Student: Which surface of the target does the binder cover?

Tutor: The target is the molybdopterin synthase sulfur carrier subunit from Acidobacteriota. The binder, a nanobody, lies along an exposed strand and reaches the neighbouring strand, a helix and nearby loops, mostly through CDR3. All the structures and outcomes here come from computation, and none has been measured.

Student: Here are the sequences, each numbered sequentially, without an antibody numbering scheme.

Target: MKREICIRVMFFASTADVVGKRTIEVLVPEGSKSKELFDKLIAEFPELSDKKLLFAVNQEYANGNEVLRDGDEVAIFTPVSGG

Starting binder: QVQLVESGGGLVQAGDSLRLSCAASGRTSSLVAMAWFRQAPGKEREFVAAITWSRGSAYYADSVRGRFTISKDNAKNTVNLRMNSLKSEDTAIYYCAAAERSPFILLIIKNYYDYWGQGTQVTVSS

Backbone model:
């Protein structure tokens, strides 16, 4: 039986404005990939899909293939001036 | 299939401590998190604290971090909230909530919790 893991998601700049929160905690199944988390966050906060987004796992840019672990930190932000 | 019963609310003075309890009964084996939310008059229900079932990890709203402690008692299927250094701003109805296993649960968002208690009043006078 897979355990749930808890991920801290941090929103920066305009993504925080869109979501209305700076930090949230998310339970996902152990073994979840970062892309699965990203897709679910877009589904929950669909206004994010109007933006070009970058994300990082534990302060390193992420490509969606990272296997998440309990206590991981995920940052979501927009490219600066690249709009 | 899960029933939650809160207890421990009451009237206290600022600076006092209070302990809330939430007993879960029914089909509790599917629960993965329990939380406390609170609602002051005229305000929306807001997150206070959550605890995960398997790891027992605790998470807190910024307004209560350092003052409140959430804990669980697996033998009794009970989650407790010890509230220290209470302030008048803590006055609210406190609700226990529980979430069943699901692929994605935002711990601080009330919509992800499947079961709710009736609430217990906490009143902090100055």

Each trial changes the binder and is compared with the best design so far. What's T52S likely to do to binding?

Tutor: Likely nothing. The binder's T52, in CDR2, rests against the target's L27. Serine lacks threonine's methyl group and only grazes that leucine, so the methyl seems to matter little. The starting design stays.

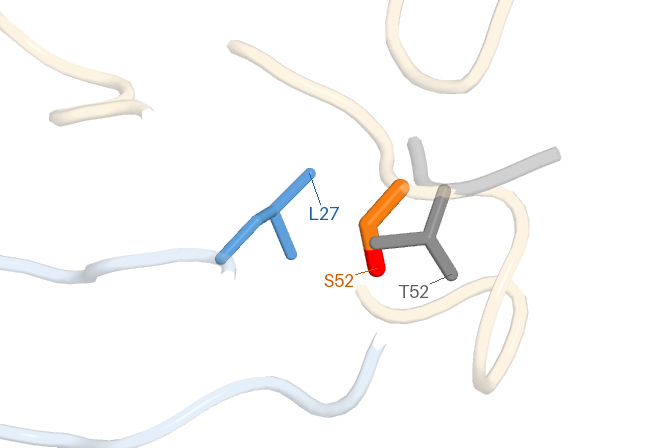
T52S beside the target's L27, with the old side chain gray, the new one orange and target residues blue. Each close-up shows one of several predicted models, with close polar atoms joined by dashes; the discussion ignores those that don't recur across predictions.

Student: What would you expect from V32T+I105V+I109V?

Tutor: Expect much weaker binding, probably. The binder's V32, in CDR1, sits against the target's E4. In CDR3, I105 lies on the target's L27 and hydrogen-bonds to it backbone to backbone, while I109 meets the target's K21. The variant cannot be placed reliably, so its contacts don't tell us which substitution is responsible.

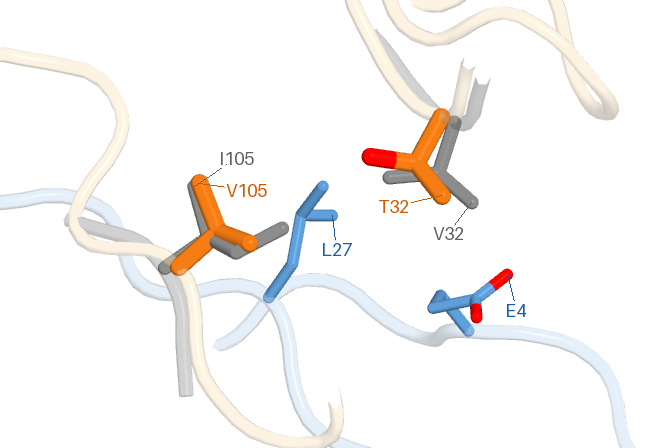
I105V and V32T, with the target's E4 and L27.

Student: Does P103D+F104A+Y112S reduce binding to the target?

Tutor: No, it is predicted to increase it, and all three CDR3 substitutions are carried forward. Aspartate at 103 brushes the target's L27, V28 and P29, as proline did. F104 lay against the target's V26, L37, K40 and L41, whereas alanine keeps only K40. Serine at 112 gives up tyrosine's hydrogen bond and packing with the target's E44. Lost contacts don't explain a gain. Perhaps the loop settles more easily without the aromatic rings, but no single substitution can take the credit.

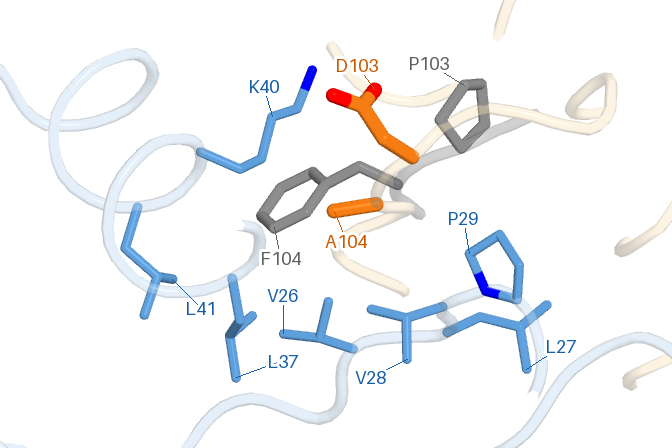
F104A and P103D, with target residues including V26, P29, L37, K40 and L41.

Student: What's R101N likely to do?

Tutor: Likely diminish binding. The binder's R101, in CDR3, forms a salt bridge with the target's E4, though it also sits near the like charge of the target's R3. Asparagine is shorter and neutral, and holds no lasting contact with the target. Arginine stays.

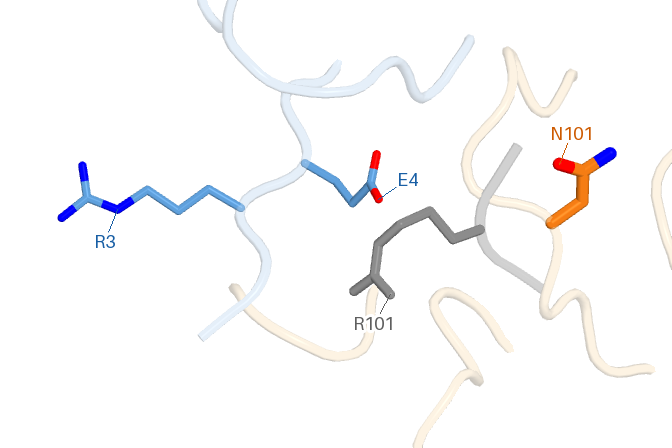
R101N, with the target's R3 and E4.

Student: What would you expect if I105Y were applied?

Tutor: Expect far weaker binding, likely. The binder's I105 pairs its backbone with the target's L27, as neighbouring strands do in a sheet, and lays its side chain on that leucine. With tyrosine, no dependable binding arrangement emerges. The large ring may not fit where the chains run so close.

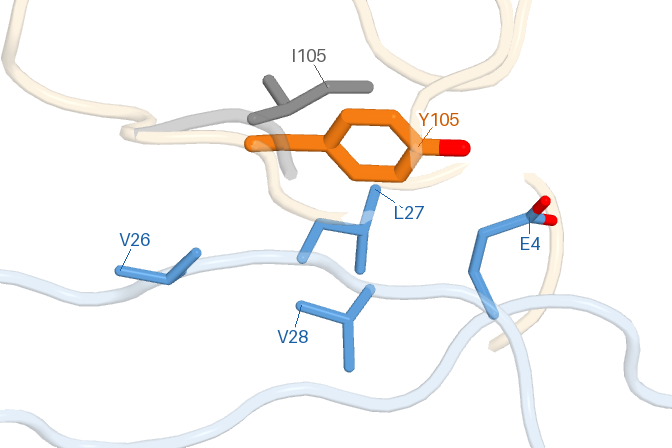
I105Y laid onto the earlier design's pose, with the target's E4, V26, L27 and V28.

Student: Does R101P reduce binding?

Tutor: No, predicted binding holds, though the substitution isn't kept. Proline only skims the target's E4, so the salt bridge goes, and the binder's R55 also loses a hydrogen bond to that residue's backbone. The bridge therefore looks dispensable, and its loss alone can't explain the asparagine result. Proline may compensate by stiffening the loop.

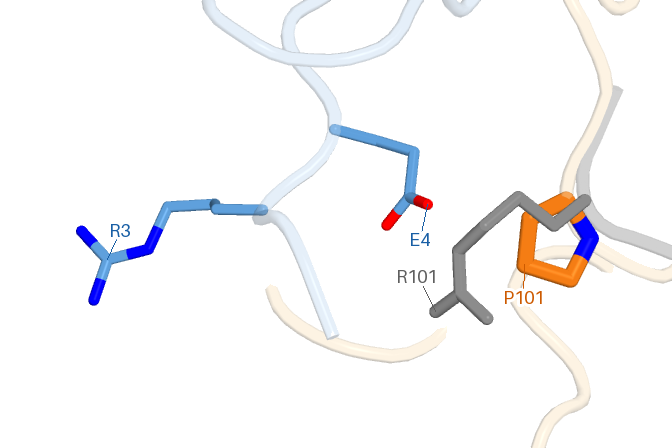
R101P, with the target's R3 and E4.

Student: What's E100A+I105P+I109Y likely to do?

Tutor: Likely diminish binding severely. The binder's E100 has no stable target contact, I105 pairs with the target's L27, and I109 lies against the target's K21 and F45. Proline has no backbone NH to donate, and tyrosine adds bulk. Either could interfere, but the variant's placement is too uncertain to separate the three substitutions.

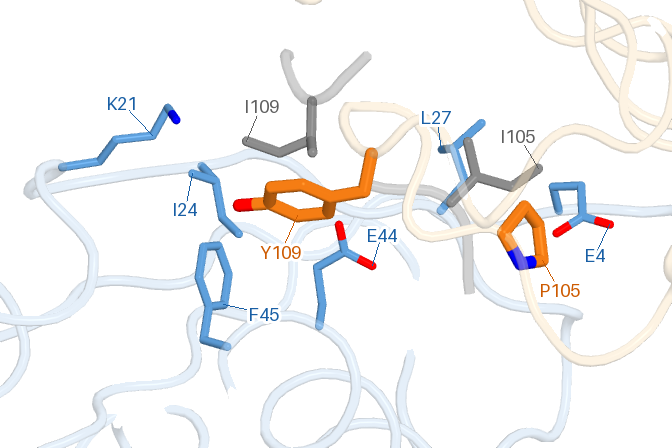
I109Y and I105P, with target residues including K21, L27, E44 and F45.

Student: What would you expect from A33S+Y59A+D103E?

Tutor: Expect much weaker binding, probably. The binder's Y59, in CDR2, covers the target's C6 and E25, and alanine retains only E25. Position 33, in CDR1, grazes the target's L27 before and after. Glutamate at 103 still brushes the target's V28 and P29, trading L27 for S32. Losing the tyrosine ring is a plausible cause, but it isn't isolated.

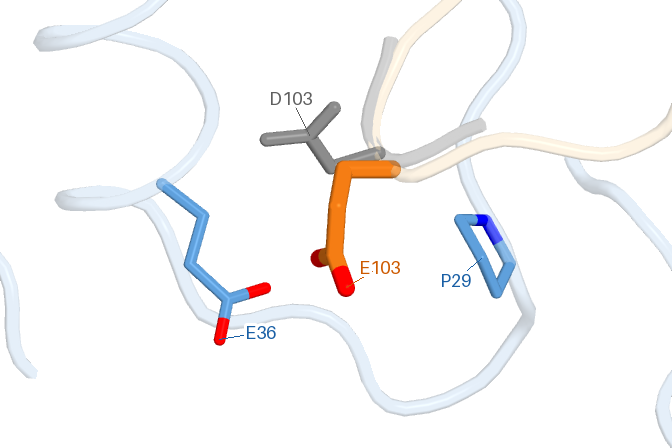
D103E, with the target's P29 and E36.

Student: Does I109L reduce binding?

Tutor: Yes, it is predicted to reduce it. The binder's I109 rests on the target's K21 and F45, while leucine lies against the target's E44 instead. The two side chains are the same size, which suggests that shape matters: isoleucine branches next to the backbone, and leucine branches farther out.

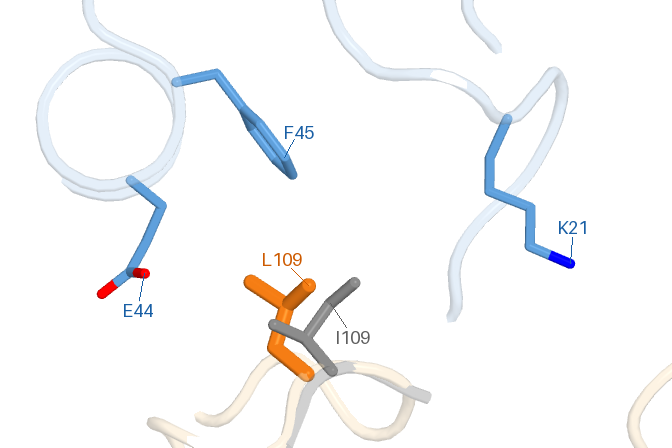
I109L, with the target's K21, E44 and F45.

Student: What's S102H likely to do?

Tutor: Likely diminish binding. Serine and histidine at this CDR3 position both make only glancing contact with the target's P29, and the binder's R101 even gains packing against the target's E4. The contacts don't account for the decline.

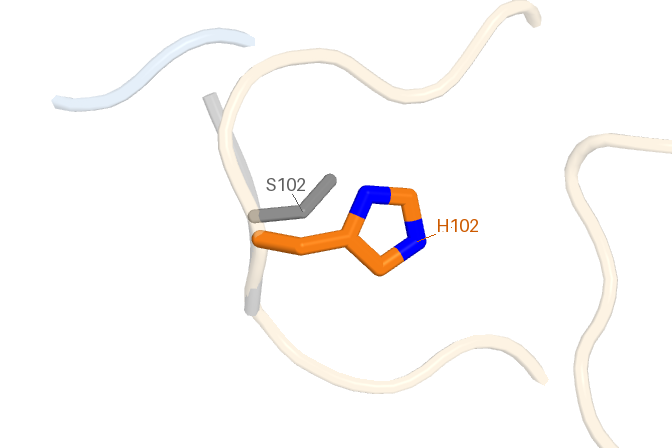
S102H, with no target residue close enough to be drawn.

Student: What would you expect with S102D+L106R?

Tutor: Expect far weaker binding, likely. The binder's S102 is peripheral, near the target's P29, but L106 nestles between the target's strand and helix, among I24, V26, K40, E44 and F45. The variant has no reliable placement. A charged arginine probably suits that largely greasy patch poorly, although the aspartate may contribute too.

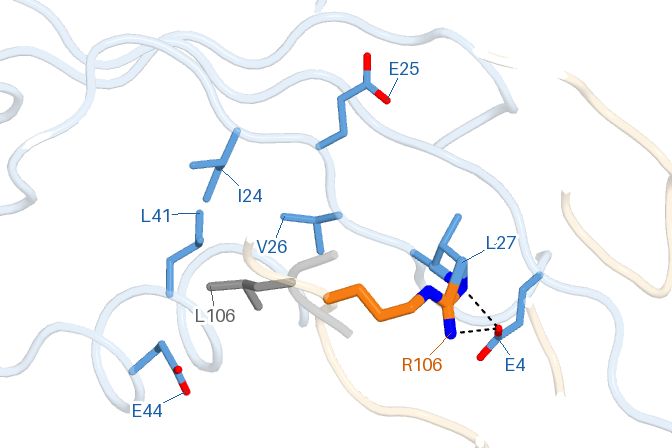
L106R, with target residues including I24, V26, L41 and E44.

Student: Does I105L+I108L reduce binding?

Tutor: Yes, the prediction is a large reduction. Leucine at 105 keeps both the backbone hydrogen bond and the packing with the target's L27. At 108, also in CDR3, the side chain shifts from the target's K21 and I24 to I24 and E25. Such modest changes hardly explain the drop. Both substitutions remove a branch next to the backbone, which may alter the loop's preferred shape.

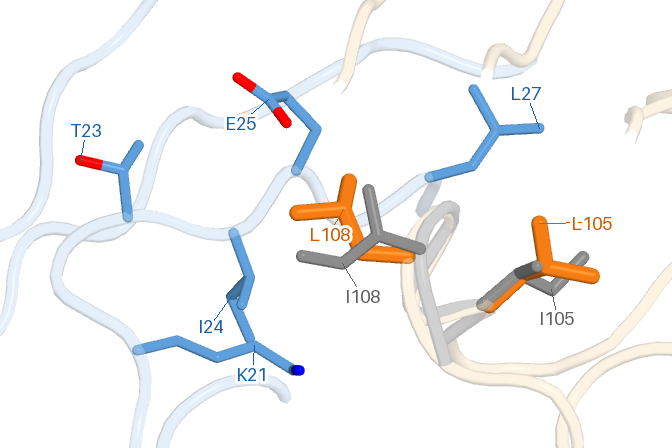
I108L and I105L, with target residues including K21, I24, E25 and L27.

Student: What's T52S+I109V likely to do?

Tutor: Likely enhance binding, and both are carried forward. The binder's S52 sits against the target's L27, as threonine did. Valine at 109 leaves the target's K21 and F45 for E44, and the binder's L106 gains contact with the target's L41. T52S alone made little difference in the starting design, which points toward the valine without proving it. Leucine also moved to E44 and fared worse, so valine's smaller size and retained branching may matter more than that contact.

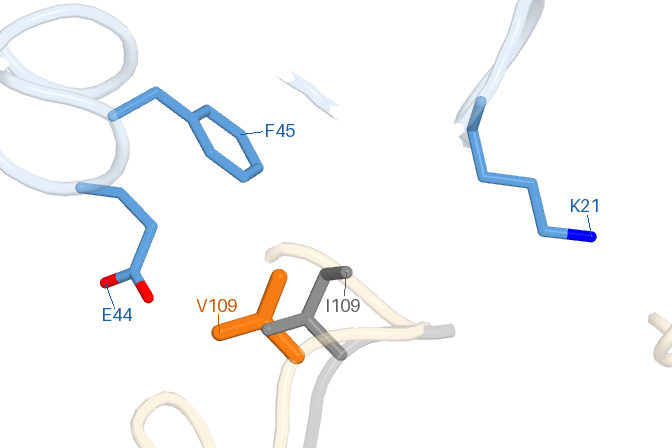
I109V, with the target's K21, E44 and F45.

Student: What would you expect from I108S?

Tutor: Expect stronger binding, probably, so serine joins the best design so far. The binder's I108 pressed against the target's K21 and I24, which serine scarcely reaches. Elsewhere, the binder's N111 now packs against the target's E44 and hydrogen-bonds to it, while R55 loses some packing with the target's D70. A small side chain at 108 may let this end of CDR3 settle toward the helix.

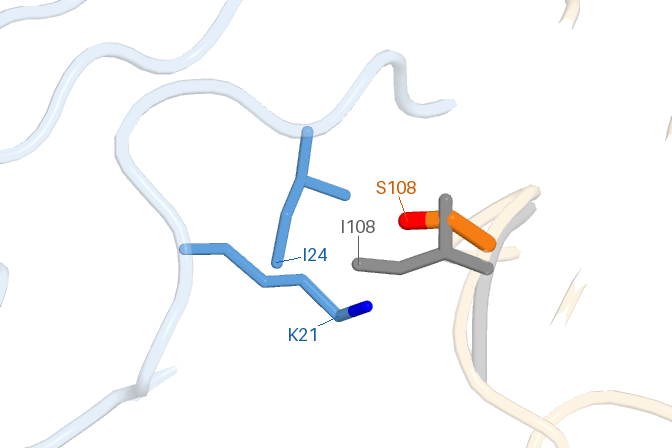
I108S, with the target's K21 and I24.

Student: Does I105P+S112F reduce binding?

Tutor: Yes, sharply, according to the prediction. The binder's S112 has no persistent target contact, whereas I105 makes the backbone hydrogen bond to the target's L27. The variant cannot be positioned with confidence. Proline is the likelier cause, though the phenylalanine comes with it.

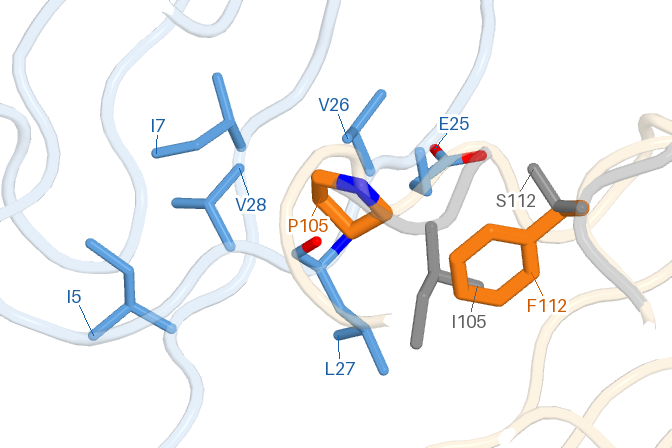
I105P and S112F laid onto the earlier design's pose, with target residues including E25, V26, L27 and V28.

Student: What's I105P likely to do by itself?

Tutor: Likely diminish binding greatly, again leaving no dependable placement. So proline is enough on its own. Its ring removes the backbone NH and restricts the chain's angles, which probably disrupts the pairing with the target's L27.

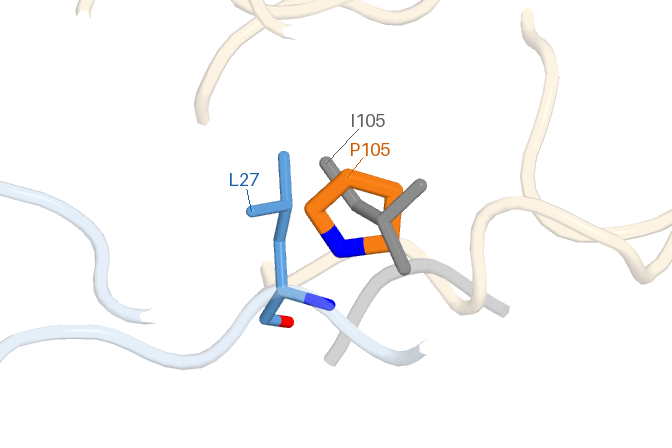
I105P, with the target's L27.

Student: What would you expect with R55K?

Tutor: Expect roughly unchanged binding. The binder's R55, in CDR2, forms a salt bridge with D70 in a target loop, and lysine preserves it. Either positive side chain appears to serve, and arginine stays.

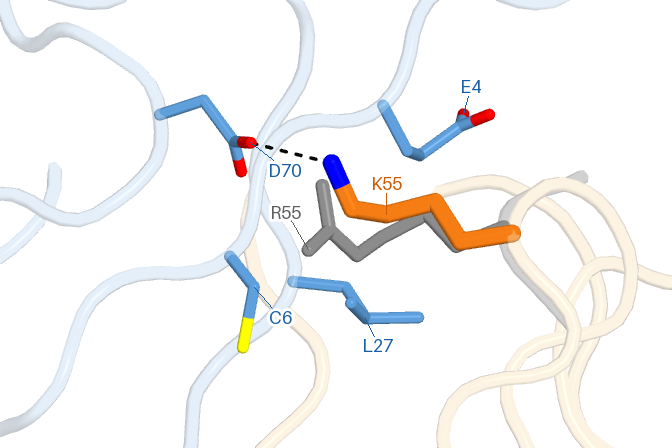
R55K, with the target's E4, C6, L27 and D70.

Student: Does E100D+D103R+I105L reduce binding?

Tutor: Yes, it is predicted to. Neither acid at the binder's position 100 holds a target contact. Arginine at 103 still skims the target's L27, V28 and P29, but brushes E36 in place of K40. Leucine at 105 keeps the backbone bond to the target's L27 and adds packing there. The charge reversal near the target's K40 could be costly, as could the leucine, which has appeared in a weaker variant before.

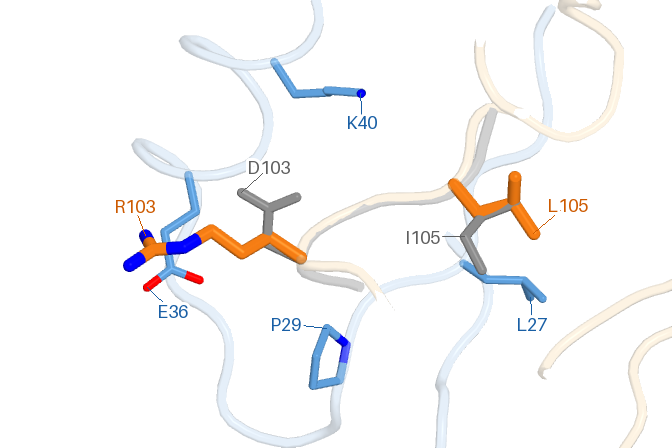
I105L and D103R, with the target's L27, P29, E36 and K40.

Student: What's S108W likely to do?

Tutor: Likely diminish binding a great deal. Where the binder's serine only grazed the target's K21 and I24, tryptophan lies against both and hydrogen-bonds to the target's E25. Yet serine outperforms both isoleucine and tryptophan, suggesting that bulk here costs the loop more than the added contacts repay.

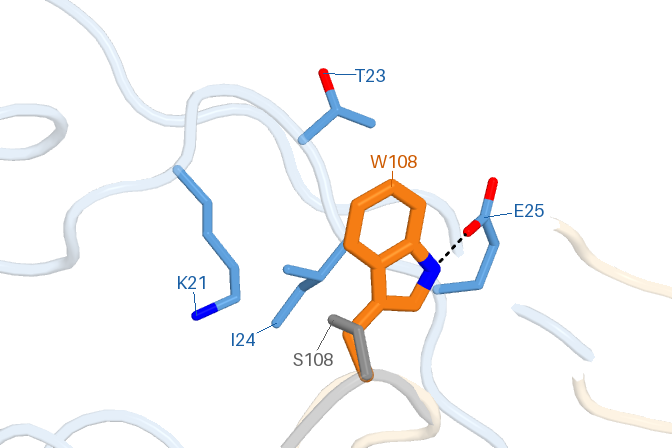
S108W, with the target's K21, T23, I24 and E25.

Student: Which design is best overall?

Tutor: The one carrying T52S+P103D+F104A+I108S+I109V+Y112S. It is predicted to bind far better than the starting design, and its interface is modelled with confidence.

Final binder: QVQLVESGGGLVQAGDSLRLSCAASGRTSSLVAMAWFRQAPGKEREFVAAISWSRGSAYYADSVRGRFTISKDNAKNTVNLRMNSLKSEDTAIYYCAAAERSDAILLSVKNSYDYWGQGTQVTVSS

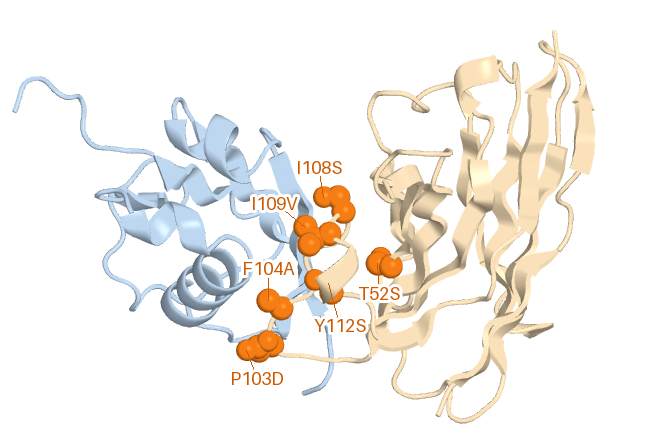
The whole final complex, with the target pale blue, the binder pale orange and the side chains that differ from the start as orange spheres.

Student: So what does this target want from a binder?

Tutor: The predictions favor a CDR3 that runs along the target's exposed strand, with the binder's I105 and L107 bonded through their backbones to the target's L27 and E25. They favor isoleucine at 105 and a hydrophobic L106 between strand and helix. Around that core they prefer small side chains: serine at 108 and, as parts of combined substitutions, alanine at 104, valine at 109 and serine at 112, the last two groups of changes also bringing D103 and S52. The binder's N111 supplies a hydrogen bond to the target's E44.

At the edges, the favored design keeps Y59 over the target's C6 and E25, a positive residue at 55 facing the target's D70, and V32 and R101 by the target's E4, although proline at 101 does about as well.

The predictions argue against proline or tyrosine at 105, tryptophan at 108, leucine at 109, asparagine at 101 and histidine at 102. Less certainly, they warn against a charge at 106 or removing the ring at 59. On this surface, a loop that fits appears to matter more than added contacts.